# Mutating a minibinder against a bacterial pimeloyl-ACP methyl ester carboxylesterase

Target carboxylesterase: MPLAQHPAGPVHYGRAGEGPGLVLVHGTGGDAATNWGHLVPGLSDVRTVITPDYAGSGATADPGGELTLDLLAGQVAAAFEGPSDLVGFSLGAVVAAAVAAERPELVRRLVLIAGWTHLADDRLALGLRTWARLARTDPESFAAYGPLVGFSPEFVRKAGVAALMGEPPRGTLRQIELDLRVDVRDLLPKITAPTLVIGNTRDHLVPVEHARALHAAIPGSEYAELDSGHVVLHERPAEITALIREFVTREPLGES

Starting minibinder: STEYEVTKQTPFKDKDGKDKVKVVVERQDGDILRVRTLILPLKGRKYKITINKKTGSYKVEILD

The predicted pose of the binder on its target:
């Protein structure tokens, strides 16, 4: 298992395939395997796919202290083996935007899935604060809340409640607390990488208007929407893989 | 190259005082709604936009 060095401790990451790098950043309550593992085969034939576990996720330790956007962005940056395409999902989209803004030399093309800019409205705040409160006070409801707001009703019916329930990963609460604090509004105008923003029209955790706002804030970005709940990585795996693959393998602009 | 539907046009002046138009184009591609926002020189009232899927480049035709 590859390790990247970071002052807060080693960062574990998955690595598959050959060719140019593609870094995929998981969201709150996820890790490299649970968010990206099933999508890697559709991408590793054209890219060296790199899937870091940031603080408190998968095989990477939580260093303690306050979890910050700078910490997670630094950990993701450490997993780069050279200039690479970068994809982030949920909190991972916010982290990816920060990497792209602050380390533009690392990021070739950027894809941001189900992200937001800051705690912009009461509906987003209600969803995240409730999630954190359940994590502190009611483990059974906490385990149910993620699937409840993370998946569309028809996906829950198709997959079955039992298949979607499980103990939330150990780092989930501290990552939810970070979700409530992030604010990348000053960073987004600095992003120069070609960017695709993806929103999910039935997202009850991060309503789609936040993806639209993220798109509006990044100069020259493209935008796509899918009819999906928040966890599009599982609800629409073929479509999301196709969007990522098409965008990152696109020929350079300017000569056609 | 595929034609996208222009769903919104908004003339404006940029920071240097030049006349521009913000053009939103959309294409329903199966279950994916694809959206582009383009900043173009203001040259007319009606625009036709085609986009090369492989490069992302676009061509502009002024219809009036």

All structures and binding outcomes here were predicted, with no experimental measurements behind them.

## Asparagine for Lys54, lysine for Gly56

With asparagine in place of binder Lys54 and lysine in place of Gly56, the design scored below the starting minibinder. Lys54, in a loop, had hydrogen-bonded backbone to backbone with target Glu251, while Gly56 had grazed target Arg250. The variant could not be placed reliably, and neither mutation could be blamed individually.

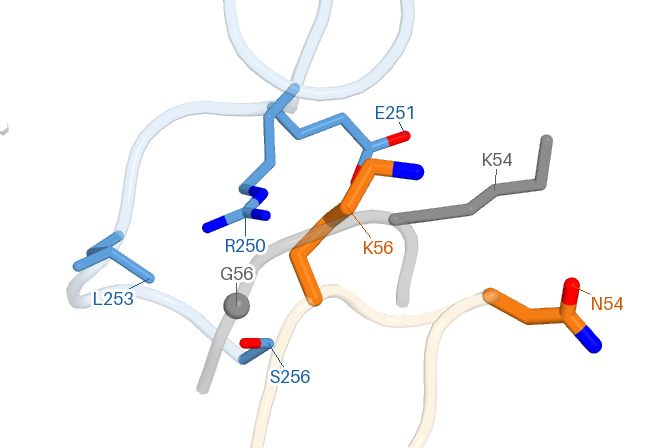
Binder Asn54 and Lys56 (orange, old side chains gray) are overlaid on the earlier pose near target Arg250, Glu251, Leu253 and Ser256 (blue). Dashes in these pictures mark polar contacts in a single prediction; some don't hold up in repeat predictions, and the text doesn't count them.

## Glutamate for Asp31

Glutamate in place of Asp31 was predicted to weaken binding. This binder loop residue had formed a salt bridge with target Arg236 while lying near target Glu239. A longer acid may have worsened that like-charge encounter, though its placement was uncertain.

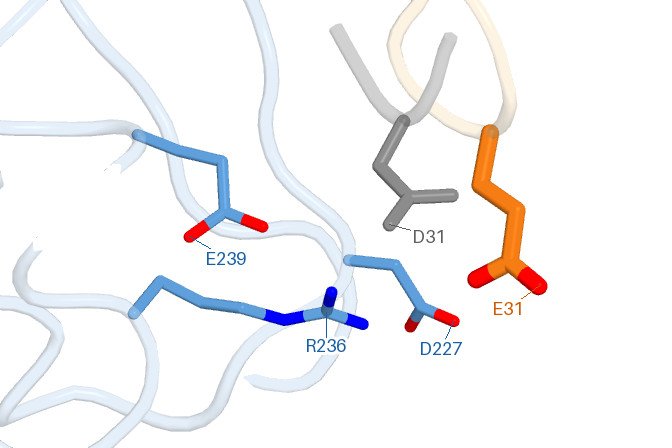
Binder Glu31 is overlaid on the earlier pose beside target Asp227, Arg236 and Glu239.

## Lysine for Arg34

The calculation disfavored lysine in place of Arg34, on the binder's third strand. Arginine had made a salt bridge with target Glu246, and no dependable complex emerged with lysine. Positive charge alone seemed insufficient, perhaps because arginine reaches farther and offers more hydrogen bonds.

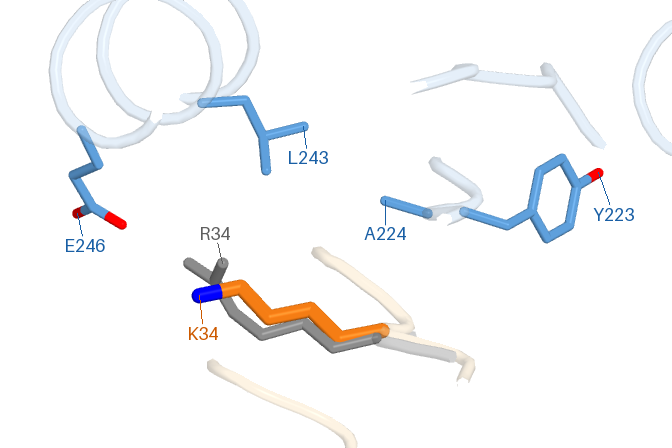
Lysine replaces binder Arg34 near target Tyr223, Ala224, Leu243 and Glu246.

## Serine for Gly56

Serine in place of Gly56, on the binder's fifth strand, scored below the starting design. Glycine had only brushed target Arg250, and serine's contacts were unresolved. There may have been little room for a side chain.

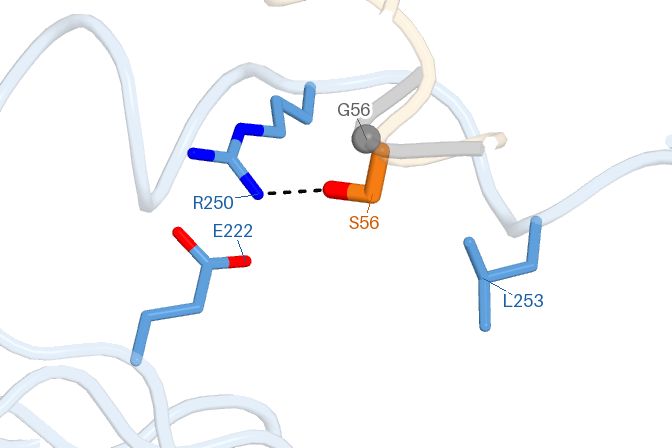
Serine replaces binder Gly56 near target Glu222, Arg250 and Leu253.

## Leucine for Thr55

Leucine in place of binder Thr55 was disfavored, leaving the starting design as the current lead. The loop threonine had lightly touched target Arg250, Glu251 and Leu253. Such marginal contacts did not explain why the variant lacked a convincing bound model.

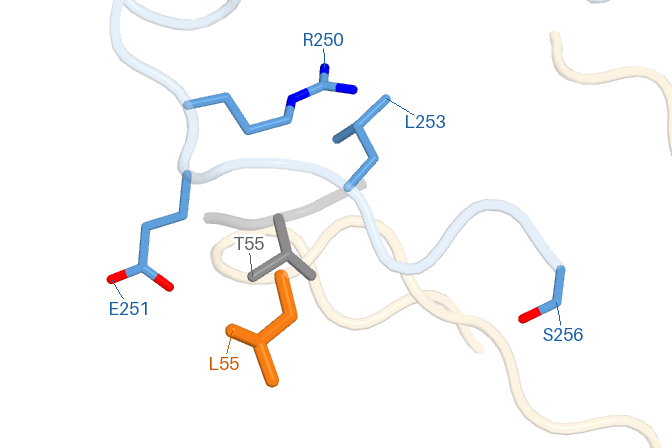
Leucine replaces binder Thr55 near target Arg250, Glu251, Leu253 and Ser256.

## Aspartate for Lys53

Aspartate in place of binder Lys53 was predicted to strengthen binding greatly. Where lysine had merely grazed target Arg250, the new loop residue made a backbone hydrogen bond to it. Exchanging positive charge for negative beside an arginine probably helped too. This design became the current lead.

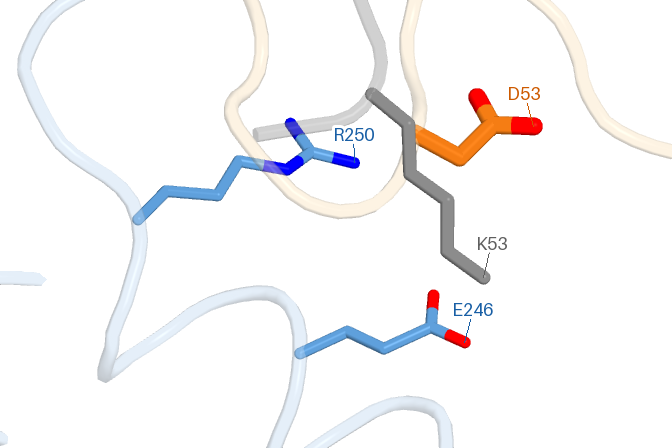
Aspartate replaces binder Lys53 near target Glu246 and Arg250.

## Aspartate for Leu33, phenylalanine for Arg34

A design with aspartate in place of Leu33 and phenylalanine in place of Arg34 scored far below the current lead. Binder Leu33 had paired its backbone with target Glu225, and Arg34 had bridged to target Glu246. No reliable pose remained. Aspartate suits strands poorly and phenylalanine cannot form a salt bridge, so either could have contributed.

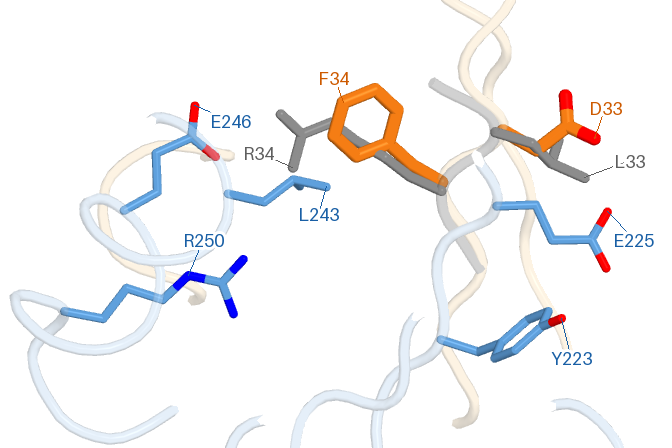
Binder Asp33 and Phe34 are overlaid on the earlier pose near target Tyr223, Glu225, Leu243, Glu246 and Arg250.

## Leucine for Arg36

Leucine in place of binder Arg36 was strongly disfavored. From the third strand, arginine had rested against target Glu222 and Leu253 and formed a salt bridge with the glutamate. The variant's binding mode was uncertain, suggesting that this bridge outweighed any repulsion from nearby target Arg250.

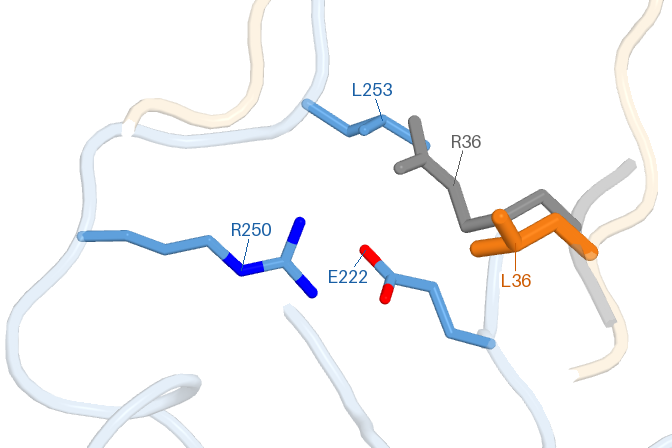
Leucine replaces binder Arg36 near target Glu222, Arg250 and Leu253.

## Phenylalanine for Ile32

Phenylalanine in place of binder Ile32 was predicted to weaken binding sharply. The third-strand isoleucine had nestled against target Leu226, Glu239 and Leu243, whereas the variant found no trustworthy fit. The aromatic ring was probably too bulky for this largely nonpolar patch.

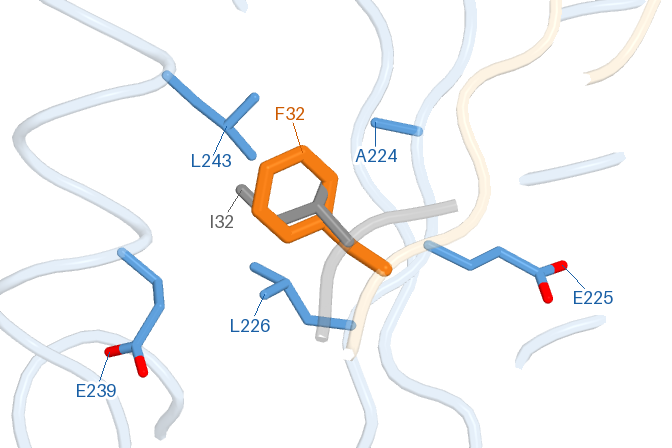
Phenylalanine replaces binder Ile32 near target Ala224, Glu225, Leu226, Glu239 and Leu243.

## Isoleucine for Val35

Isoleucine in place of binder Val35 scored below the current lead. Both residues lay against target Tyr223 and hydrogen-bonded to it backbone to backbone, so the contacts did not explain the cost of the extra carbon.

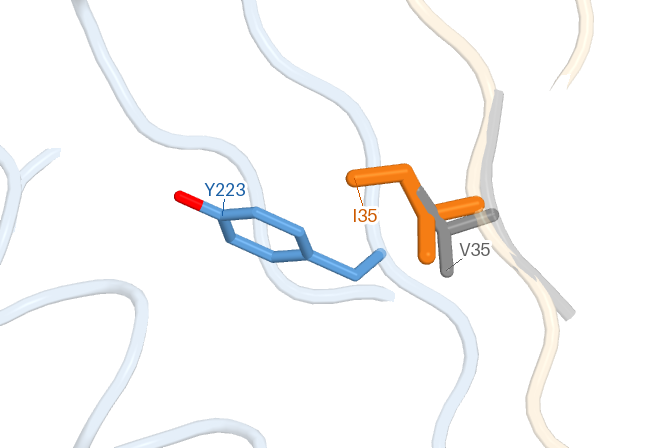
Isoleucine replaces binder Val35 beside target Tyr223.

## Isoleucine for Val6

The calculation favored isoleucine in place of Val6, on the binder's first strand, and the mutation was carried forward. Neither residue touched the target consistently. Any benefit was presumably indirect, perhaps through packing within the binder.

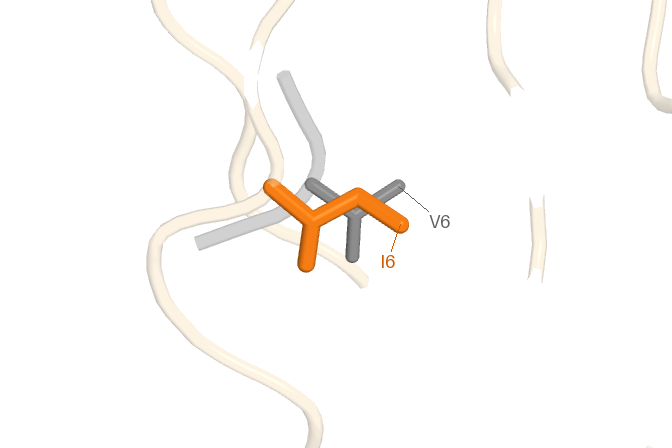
Isoleucine replaces binder Val6, with no target residue close enough to draw.

## Asparagine for Asp31, alanine for Lys54

With asparagine in place of Asp31 and alanine in place of Lys54, the design scored above the current lead and succeeded it. Binder Asn31 gave up the salt bridge to target Arg236 but hydrogen-bonded to and leaned against target Glu239. Ala54, like the lysine before it, only skimmed target Glu246 and Arg250. Relief of repulsion at position 31 would fit the earlier glutamate result, but neither mutation was tested alone.

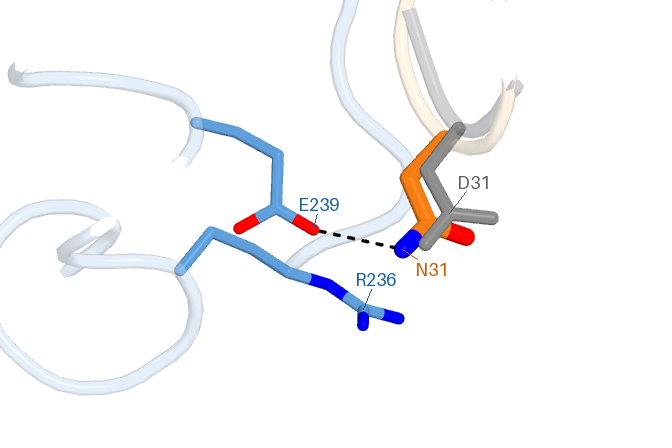
Asparagine replaces binder Asp31 near target Arg236 and Glu239.

## Serine for Asp53

Serine in place of binder Asp53 was predicted to weaken binding. The backbone hydrogen bond to target Arg250 survived, although binder Asn31 no longer packed against target Glu239. Aspartate's negative charge therefore seemed to add something beyond that bond.

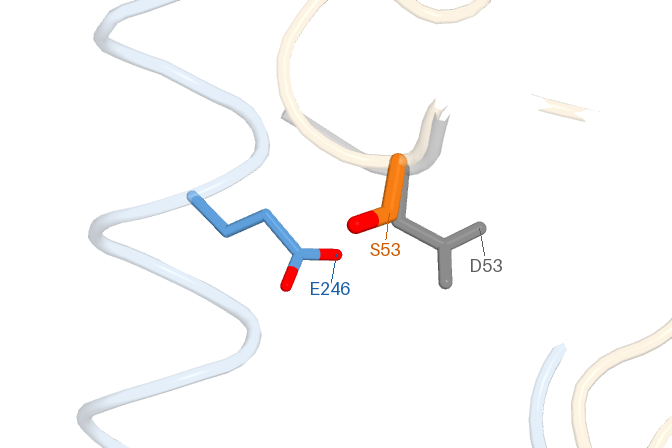
Serine replaces binder Asp53 near target Glu246.

## Glutamine for Arg34, lysine for Asp53

Glutamine in place of binder Arg34, together with lysine in place of Asp53, was heavily disfavored. The old residues had supplied the salt bridge to target Glu246 and the hydrogen bond to target Arg250, respectively; the new ones could not be positioned with confidence. Both mutations plausibly spoiled the charge match, in unknown proportions.

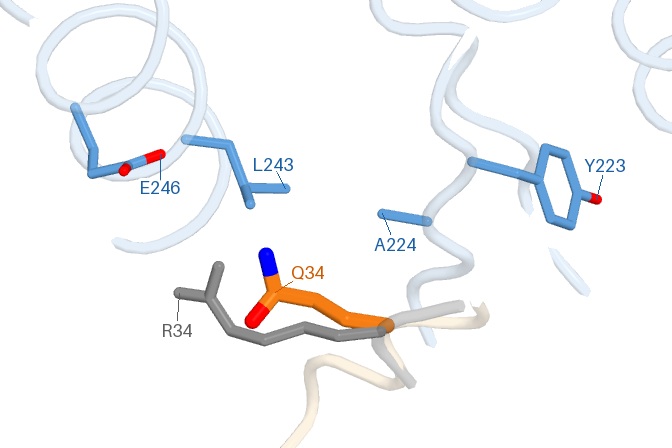
Glutamine replaces binder Arg34 near target Tyr223, Ala224, Leu243 and Glu246.

## Threonine for Arg36, glutamine for Thr55

The design with threonine in place of Arg36 and glutamine in place of Thr55 scored far below the current lead. Binder Arg36 had paired with target Glu222, while Thr55 had scarcely reached target Arg250. No credible complex emerged. Losing the salt bridge was a plausible cause, though the two effects were not separated.

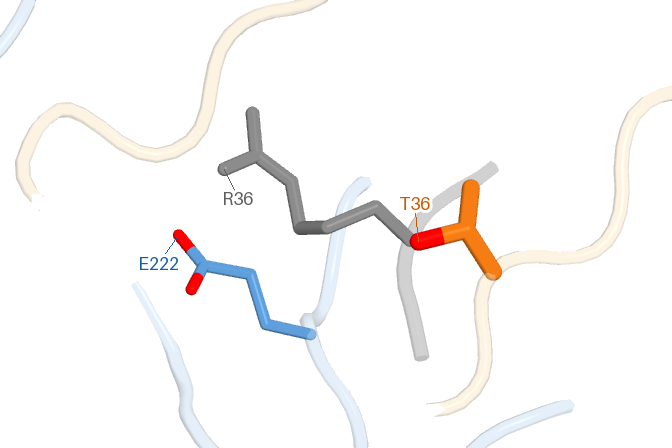
Threonine replaces binder Arg36 beside target Glu222.

## The resulting design

The best design carried Ile6, Asn31, Asp53 and Ala54. It scored far above the starting minibinder, with a confidently modelled interface.

Final minibinder: STEYEITKQTPFKDKDGKDKVKVVVERQDGNILRVRTLILPLKGRKYKITINDATGSYKVEILD

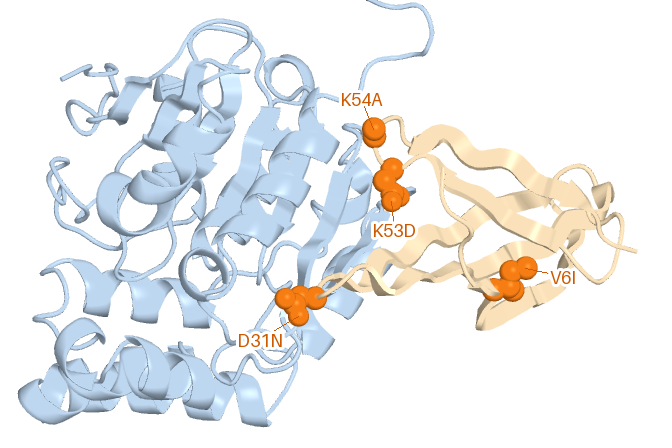
The final complex shows the target in pale blue, the binder in pale orange and the mutated side chains as orange spheres.

## What this target wants from a binder

The predictions favored a binder strand whose backbone paired with target Glu225 and Tyr223 through positions 33 and 35. Along it, they preferred isoleucine at 32 against target Leu226 and Leu243, valine at 35, and arginines at 34 and 36 facing target Glu246 and Glu222.

In the binder's loops, they favored aspartate at 53 near target Arg250, and neutral asparagine at 31 beside target Glu239, at least alongside alanine at 54. Away from the interface, isoleucine was preferred at 6.

The calculations argued against replacing either arginine, enlarging positions 32, 35 or 56, lengthening the acid at 31, putting leucine at 55, or removing the negative charge at 53.